Interviewer: The target is bacterial O-acetylhomoserine aminocarboxypropyltransferase: MPKGQGAILTFGLKGGVEAGKKLIHSVELFSHLANVGDSKSLIIHPASTTHQQLTEEDQLAAGVTPGMIRLSIGTEAIEDILEDLGQAIGKSQE

The starting minibinder is: MSKLKILKALLIFLKRISKFIKEERKNGDPFEIVEIYVRVGDIHYRAIIDPNGNIVDLEIDED

This is the structural model for those sequences.
Amino acid sequence: MPKGQGAILTFGLKGGVEAGKKLIHSVELFSHLANVGDSKSLIIHPASTTHQQLTEEDQLAAGVTPGMIRLSIGTEAIEDILEDLGQAIGKSQE
Amino acid sequence: MSKLKILKALLIFLKRISKFIKEERKNGDPFEIVEIYVRVGDIHYRAIIDPNGNIVDLEIDED
């Protein structure tokens, strides 16, 4: 990615909330929380974290599906990011 | 970085993501939707890649 820019990837993961939880707990290169001054990639499963207090109906009204994953691409090599994401996706679908 | 260089880098990035999605589809088809959002200054690039790995939309928005 170009310097001084941010990339946000949002995708829906089949398998609902449980697959989403499993994905974020299986990644190794991503931070689950934003850190000040950190260029590390971040990953969030909103339905089980930032929006967990909302009912299913309220989550959907806010645009949060059960399997929604949002990640922010940091400065790691893209191939390393995708390798880690791929292994975590595999675990989420077992 | 010039706007042309940024666009070229964005397209390379999108093609790599498309390839990744296609690979994962072969391994179990785990995706329902994919959306990519890139910000450069005040300009926002939004791409939609379908679960088959096809880039089906590319939009440019300003704040």

Designer: All structures and binding effects here are computed, not measured, and may be mistaken.

Interviewer: The first trial changes the binder by p.Asp29Glu+p.Ile33Val. What happens?

Designer: Loop residue Asp29 makes a salt bridge and a backbone hydrogen bond with target Lys14, while strand residue Ile33 pairs backbones with target Gly12. Predicted affinity is essentially unchanged, so the starting design remains the current lead. Both hydrogen bonds survive, and the lost salt bridge seems dispensable.

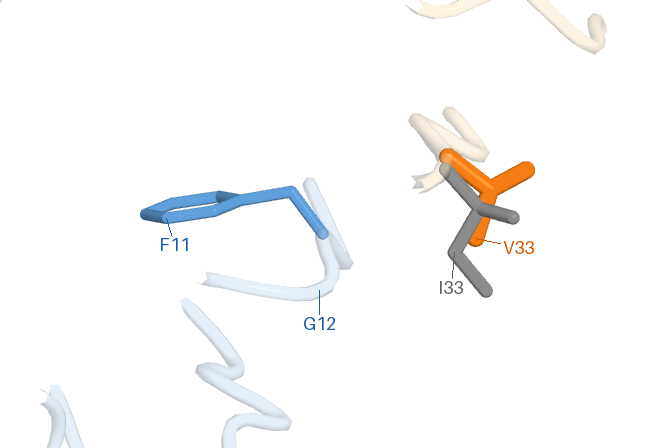
The replacement p.Ile33Val beside target Phe11 and Gly12, with the old side chain gray, the new orange and target residues blue. Dashes in these pictures mark polar contacts in a single prediction; the discussion ignores those that don't recur across predictions.

Interviewer: What about p.Ile6Tyr, in the binder's helix?

Designer: Ile6 touches target Pro2. The prediction comes out about level. Tyrosine touches the same proline, apparently gaining nothing from its ring.

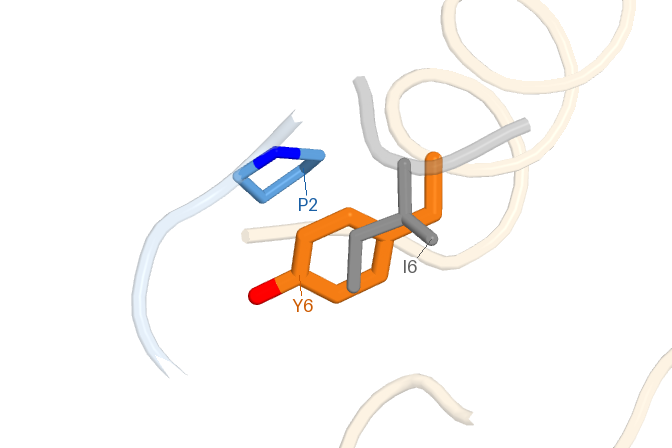
The replacement p.Ile6Tyr beside target Pro2.

Interviewer: And p.Phe20Leu, further along that helix?

Designer: Phe20 rests against Leu82, Leu85, Gly86 and Ile89 on a target helix. Predicted affinity decreases sharply, and no reliable bound arrangement emerges. Leucine is also hydrophobic, but probably too small to cover this patch.

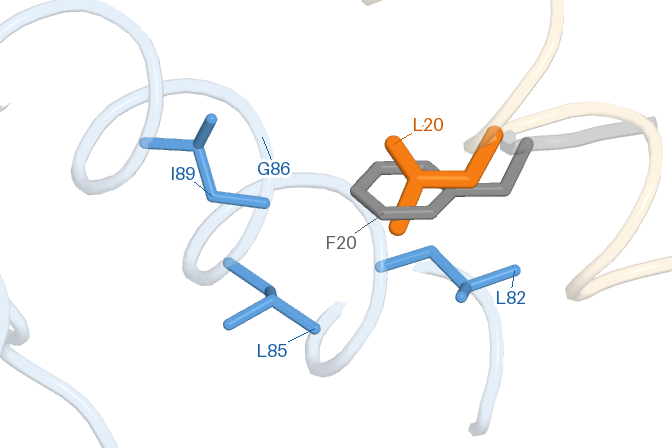
The replacement p.Phe20Leu with target Leu82, Leu85, Gly86 and Ile89.

Interviewer: How does p.Arg16Pro fare?

Designer: Helical Arg16 contacts target Leu82 and forms a salt bridge with target Glu79. Expected affinity barely moves, although proline usually strains helices. Pro16 touches target Ile78, and binder Ile17 gains contacts with target Leu9 and Ile78, perhaps offsetting the lost bridge.

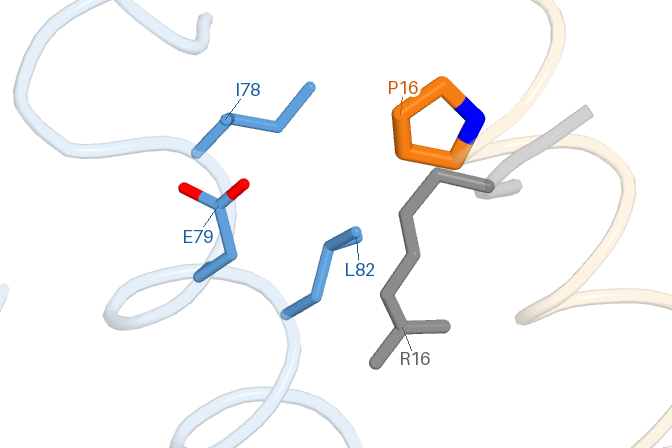
The replacement p.Arg16Pro with target Ile78, Glu79 and Leu82.

Interviewer: And p.Arg16Lys, at that same contact with target Glu79 and Leu82?

Designer: It roughly ties with the current lead in the prediction. Lysine keeps the salt bridge but leaves Leu82, suggesting that this contact contributes little.

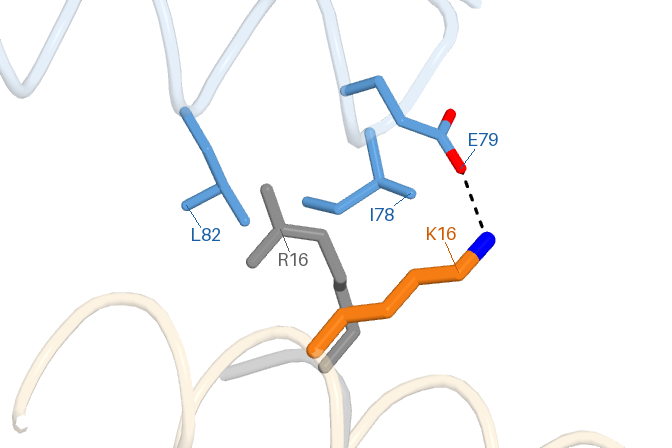
The replacement p.Arg16Lys with target Ile78, Glu79 and Leu82.

Interviewer: What does p.Pro30Glu do in the binder's loop?

Designer: Pro30 lies against target Ile89 and Gln93 and shares a backbone hydrogen bond with target Lys14. The variant comes out behind in the prediction and cannot be placed confidently on the target. Proline's rigidity may help shape the loop in this design.

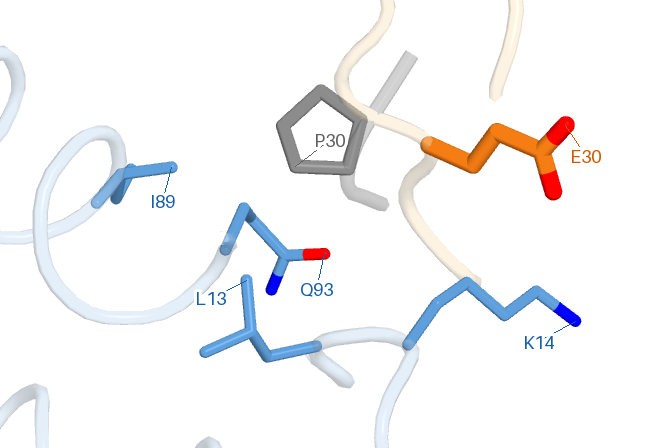
The replacement p.Pro30Glu with target Leu13, Lys14, Ile89 and Gln93.

Interviewer: What happens with p.Pro30Glu+p.Ile33Tyr?

Designer: Pro30 has those same contacts, and Ile33 offers only its backbone bond to target Gly12. Predicted affinity increases, making this the current lead. Tyr33 keeps that bond, lies across target Thr10, Phe11 and Gly12, and hydrogen-bonds to target Thr65. Glu30 forms a salt bridge with target Lys14, while binder Asp29 leaves that lysine for target Ile89. Since Glu30 alone falls behind, tyrosine's broad ring and polar tip probably make the difference.

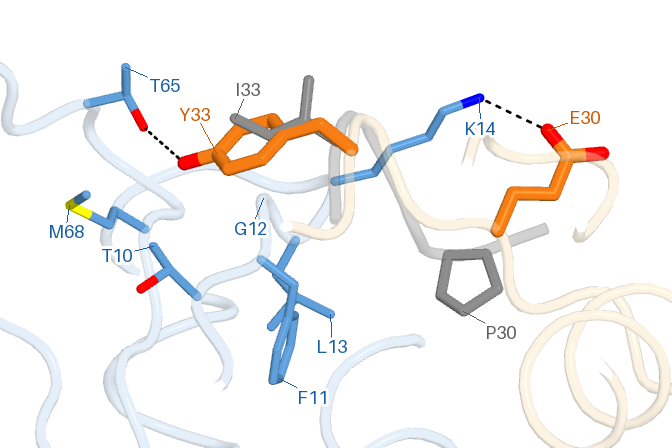
The replacements p.Pro30Glu+p.Ile33Tyr with target Thr10 through Lys14, Thr65 and Met68.

Interviewer: From there, what about p.Arg16Lys+p.Tyr33Ile?

Designer: Arg16 meets target Glu79 and Leu82, and Tyr33 spans the target strand and Thr65. This pair is expected to reduce affinity greatly, with no dependable complex. Lys16 was neutral earlier, so losing tyrosine is the likelier cause.

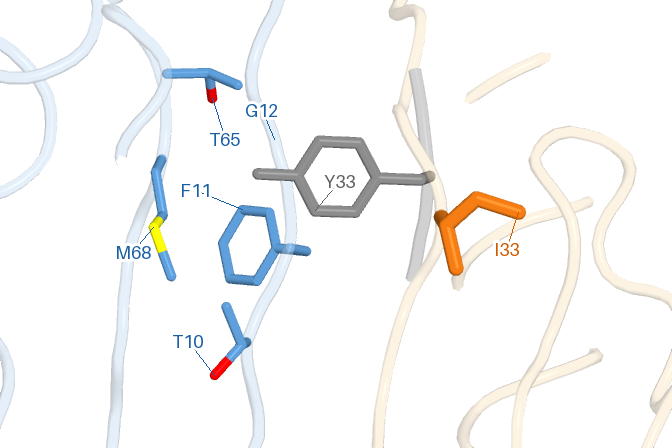
The replacement p.Tyr33Ile with target Thr10, Phe11, Gly12, Thr65 and Met68.

Interviewer: And p.Glu35Asp+p.Val40Ile, both in the binder's strand?

Designer: Glu35 pairs backbones with target Thr10, and Val40 only grazes target Gln5. Predicted affinity holds about steady. Both contacts persist, and presumably neither depends much on side-chain length.

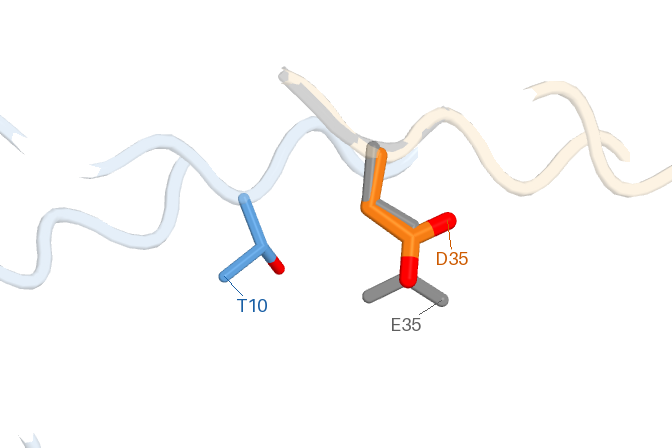
The replacement p.Glu35Asp beside target Thr10.

Interviewer: What does p.Glu32Asp do?

Designer: Strand residue Glu32 pairs backbones with target Gly12 and leans on target Lys14. Predicted affinity decreases. Asp32 still hydrogen-bonds to Gly12, but no longer backbone to backbone, and binder Tyr33 loses its bond to target Thr65. The shorter side chain may pull the strand out of line.

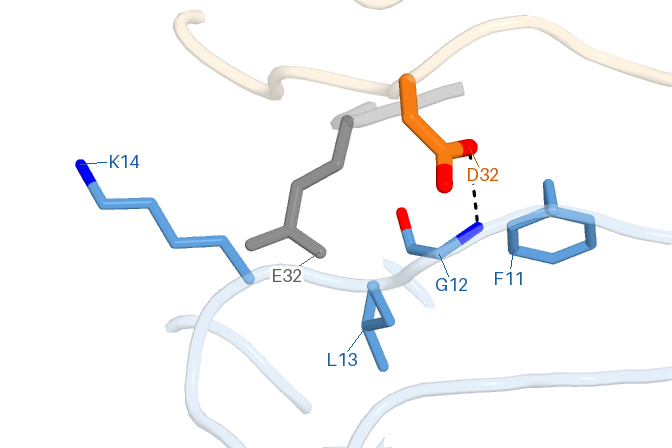
The replacement p.Glu32Asp with target Phe11, Gly12, Leu13 and Lys14.

Interviewer: How about p.Phe31Ser, in the adjoining loop?

Designer: Phe31 touches both Phe11 on the target's strand and Ile89 on its helix. Serine comes out far behind in the prediction, without a convincing placement. A small polar group probably cannot link those hydrophobic surfaces.

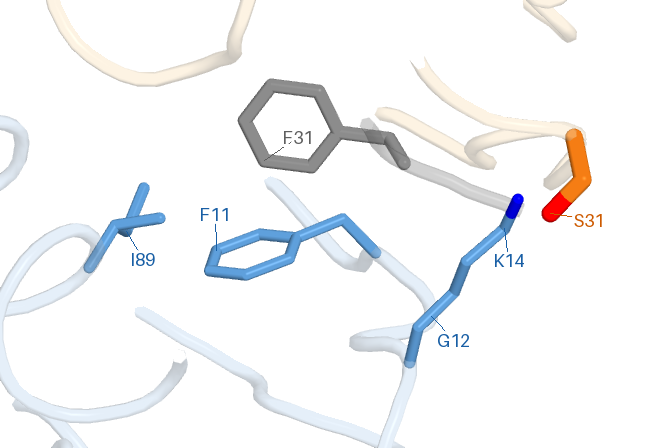
The replacement p.Phe31Ser, overlaid on the earlier design's pose, with target Phe11, Gly12, Lys14 and Ile89.

Interviewer: And p.Glu32Gln+p.Glu35Thr?

Designer: These glutamates pair backbones with target Gly12 and Thr10, respectively. Predicted affinity decreases steeply, and the binder's position becomes uncertain. The contacts offer no explanation, and neither replacement can be blamed separately.

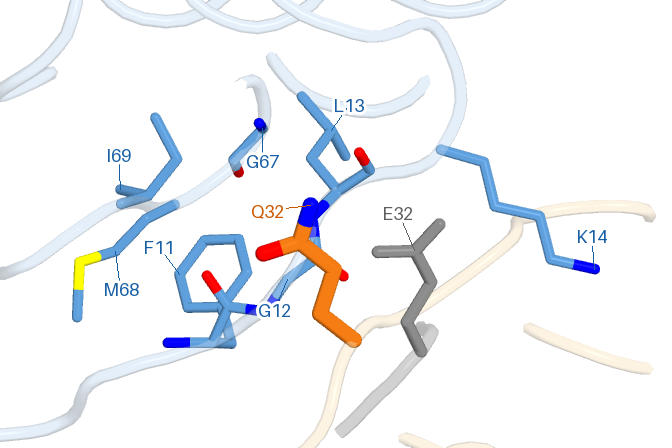
The replacement p.Glu32Gln, overlaid on the earlier design's pose, with target Phe11 through Lys14 and Gly67 through Ile69.

Interviewer: What follows from p.Tyr37Arg?

Designer: Strand residue Tyr37 meets target Ile8 through both packing and a backbone hydrogen bond. The prediction hardly shifts. Arginine keeps only the bond, so the ring appears optional.

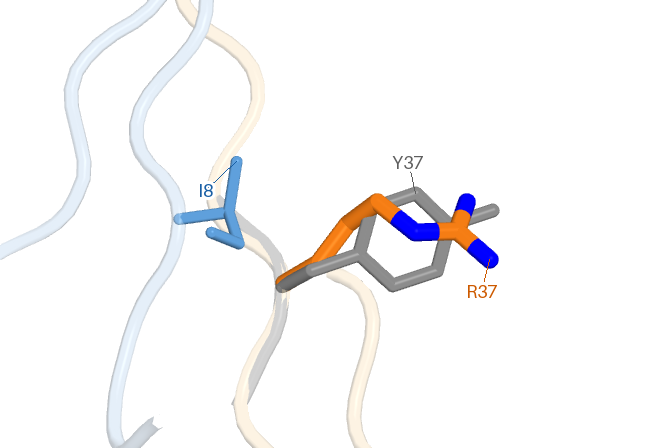
The replacement p.Tyr37Arg beside target Ile8.

Interviewer: What about p.Arg16Lys alone on the current lead?

Designer: Arg16 still contacts target Glu79 and Leu82. Expected affinity is much the same, so arginine stays. Lysine retains the salt bridge and touches target Ile78. This further implicates the loss of Tyr33 in the earlier paired trial.

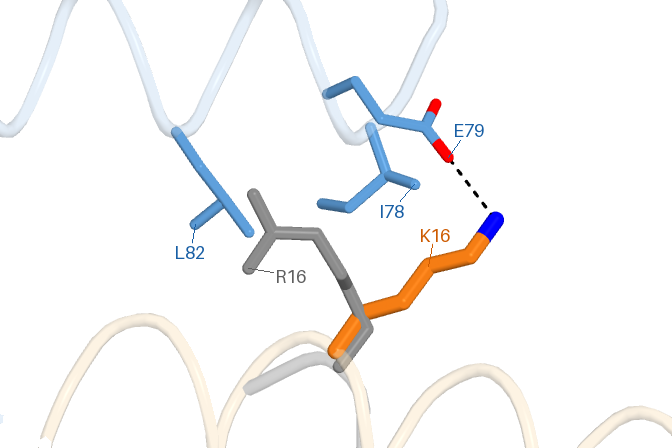
The replacement p.Arg16Lys with target Ile78, Glu79 and Leu82.

Interviewer: How does p.Asp29Trp fare?

Designer: Asp29 now sits against target Ile89 and Gln93. The replacement is expected to reduce affinity. Tryptophan touches both and adds target Gly90, so extra contact is not enough; its bulk may fit the loop poorly.

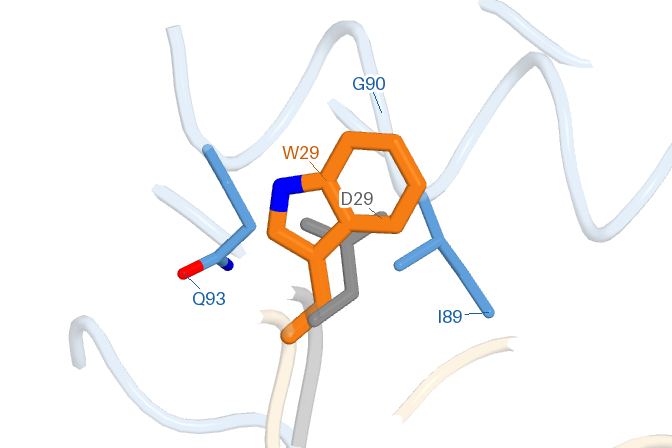
The replacement p.Asp29Trp with target Ile89, Gly90 and Gln93.

Interviewer: And p.Glu35Asn?

Designer: Glu35 has just its backbone bond to target Thr10. Asparagine comes out ahead in the prediction and joins the current lead. The bond remains, binder Tyr33 shifts some packing from target Thr10 to Thr65, and binder Phe13 loses touch with target Met1. These small changes do not clearly explain the gain.

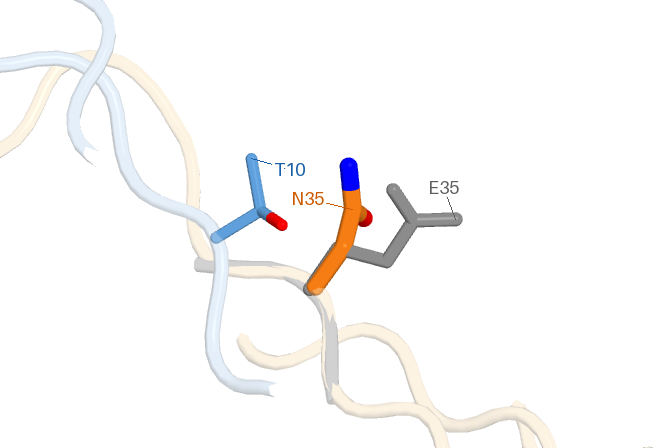
The replacement p.Glu35Asn beside target Thr10.

Interviewer: What does p.Phe13Lys do?

Designer: From the binder's helix, Phe13 nestles against target Ile73 and Ile78. Predicted affinity decreases greatly. Lysine reaches only Ile78, and its charge is probably costly on this nonpolar surface.

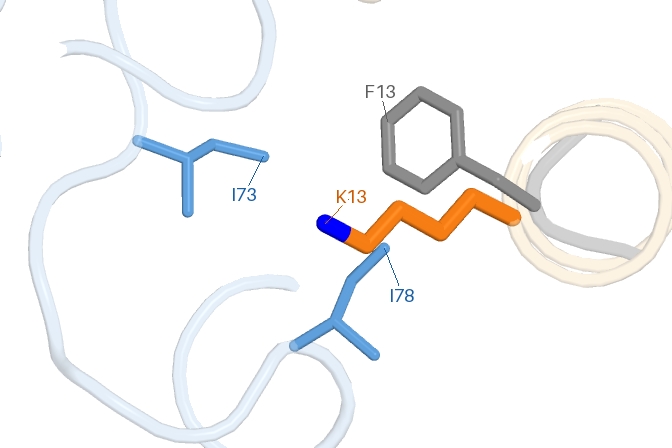
The replacement p.Phe13Lys with target Ile73 and Ile78.

Interviewer: And p.Asp29Ile?

Designer: In the current lead, Asp29 touches target Ile89. This replacement is expected to enhance affinity and is kept. Ile29 contacts target Ile89 and Gln93, while binder Phe31 and Glu32 both reach target Leu13, with Glu32 leaving target Lys14. A compact hydrophobic side chain seems to suit this spot better than a charge or tryptophan's large rings.

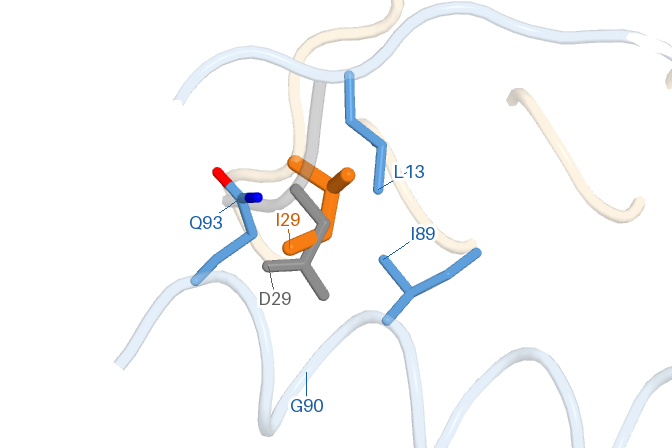
The replacement p.Asp29Ile with target Leu13, Ile89, Gly90 and Gln93.

Interviewer: Which design is best overall?

Designer: The one carrying p.Asp29Ile+p.Pro30Glu+p.Ile33Tyr+p.Glu35Asn comes out far ahead of the start in the prediction, with a confidently modelled interface: MSKLKILKALLIFLKRISKFIKEERKNGIEFEYVNIYVRVGDIHYRAIIDPNGNIVDLEIDED

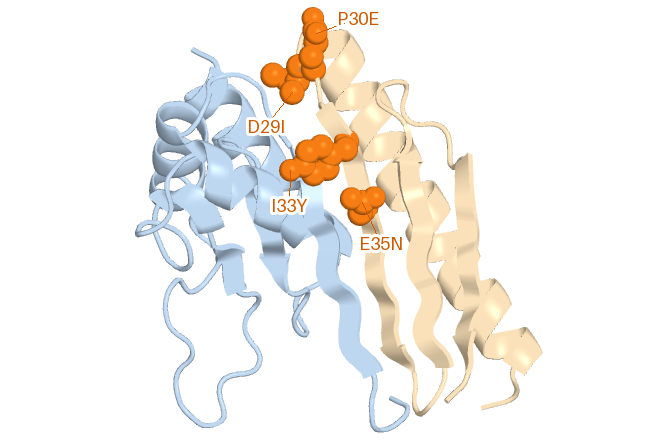
The final complex, with the target pale blue, the binder pale orange and side chains that differ from the start as orange spheres.

Interviewer: What does this target want from a binder?

Designer: The predictions favor a binder strand that pairs backbones with target Gly6, Ile8, Thr10 and Gly12, supported by large hydrophobic side chains. Binder Phe13 covers target Ile73 and Ile78, binder Phe20 covers the target helix from Leu82 to Ile89, and binder Phe31 links target Phe11 and Ile89.

They also favor tyrosine at binder position 33, reaching target Thr65, with isoleucine at 29, glutamate at 32 and asparagine at 35. Binder Glu30 pairs with target Lys14, but is supported only alongside Tyr33. Binder positions 6, 16 and 37 tolerate the replacements tried. The predictions argue against shrinking or charging the phenylalanine anchors, shortening Glu32, combining Gln32 with Thr35, or placing tryptophan at 29.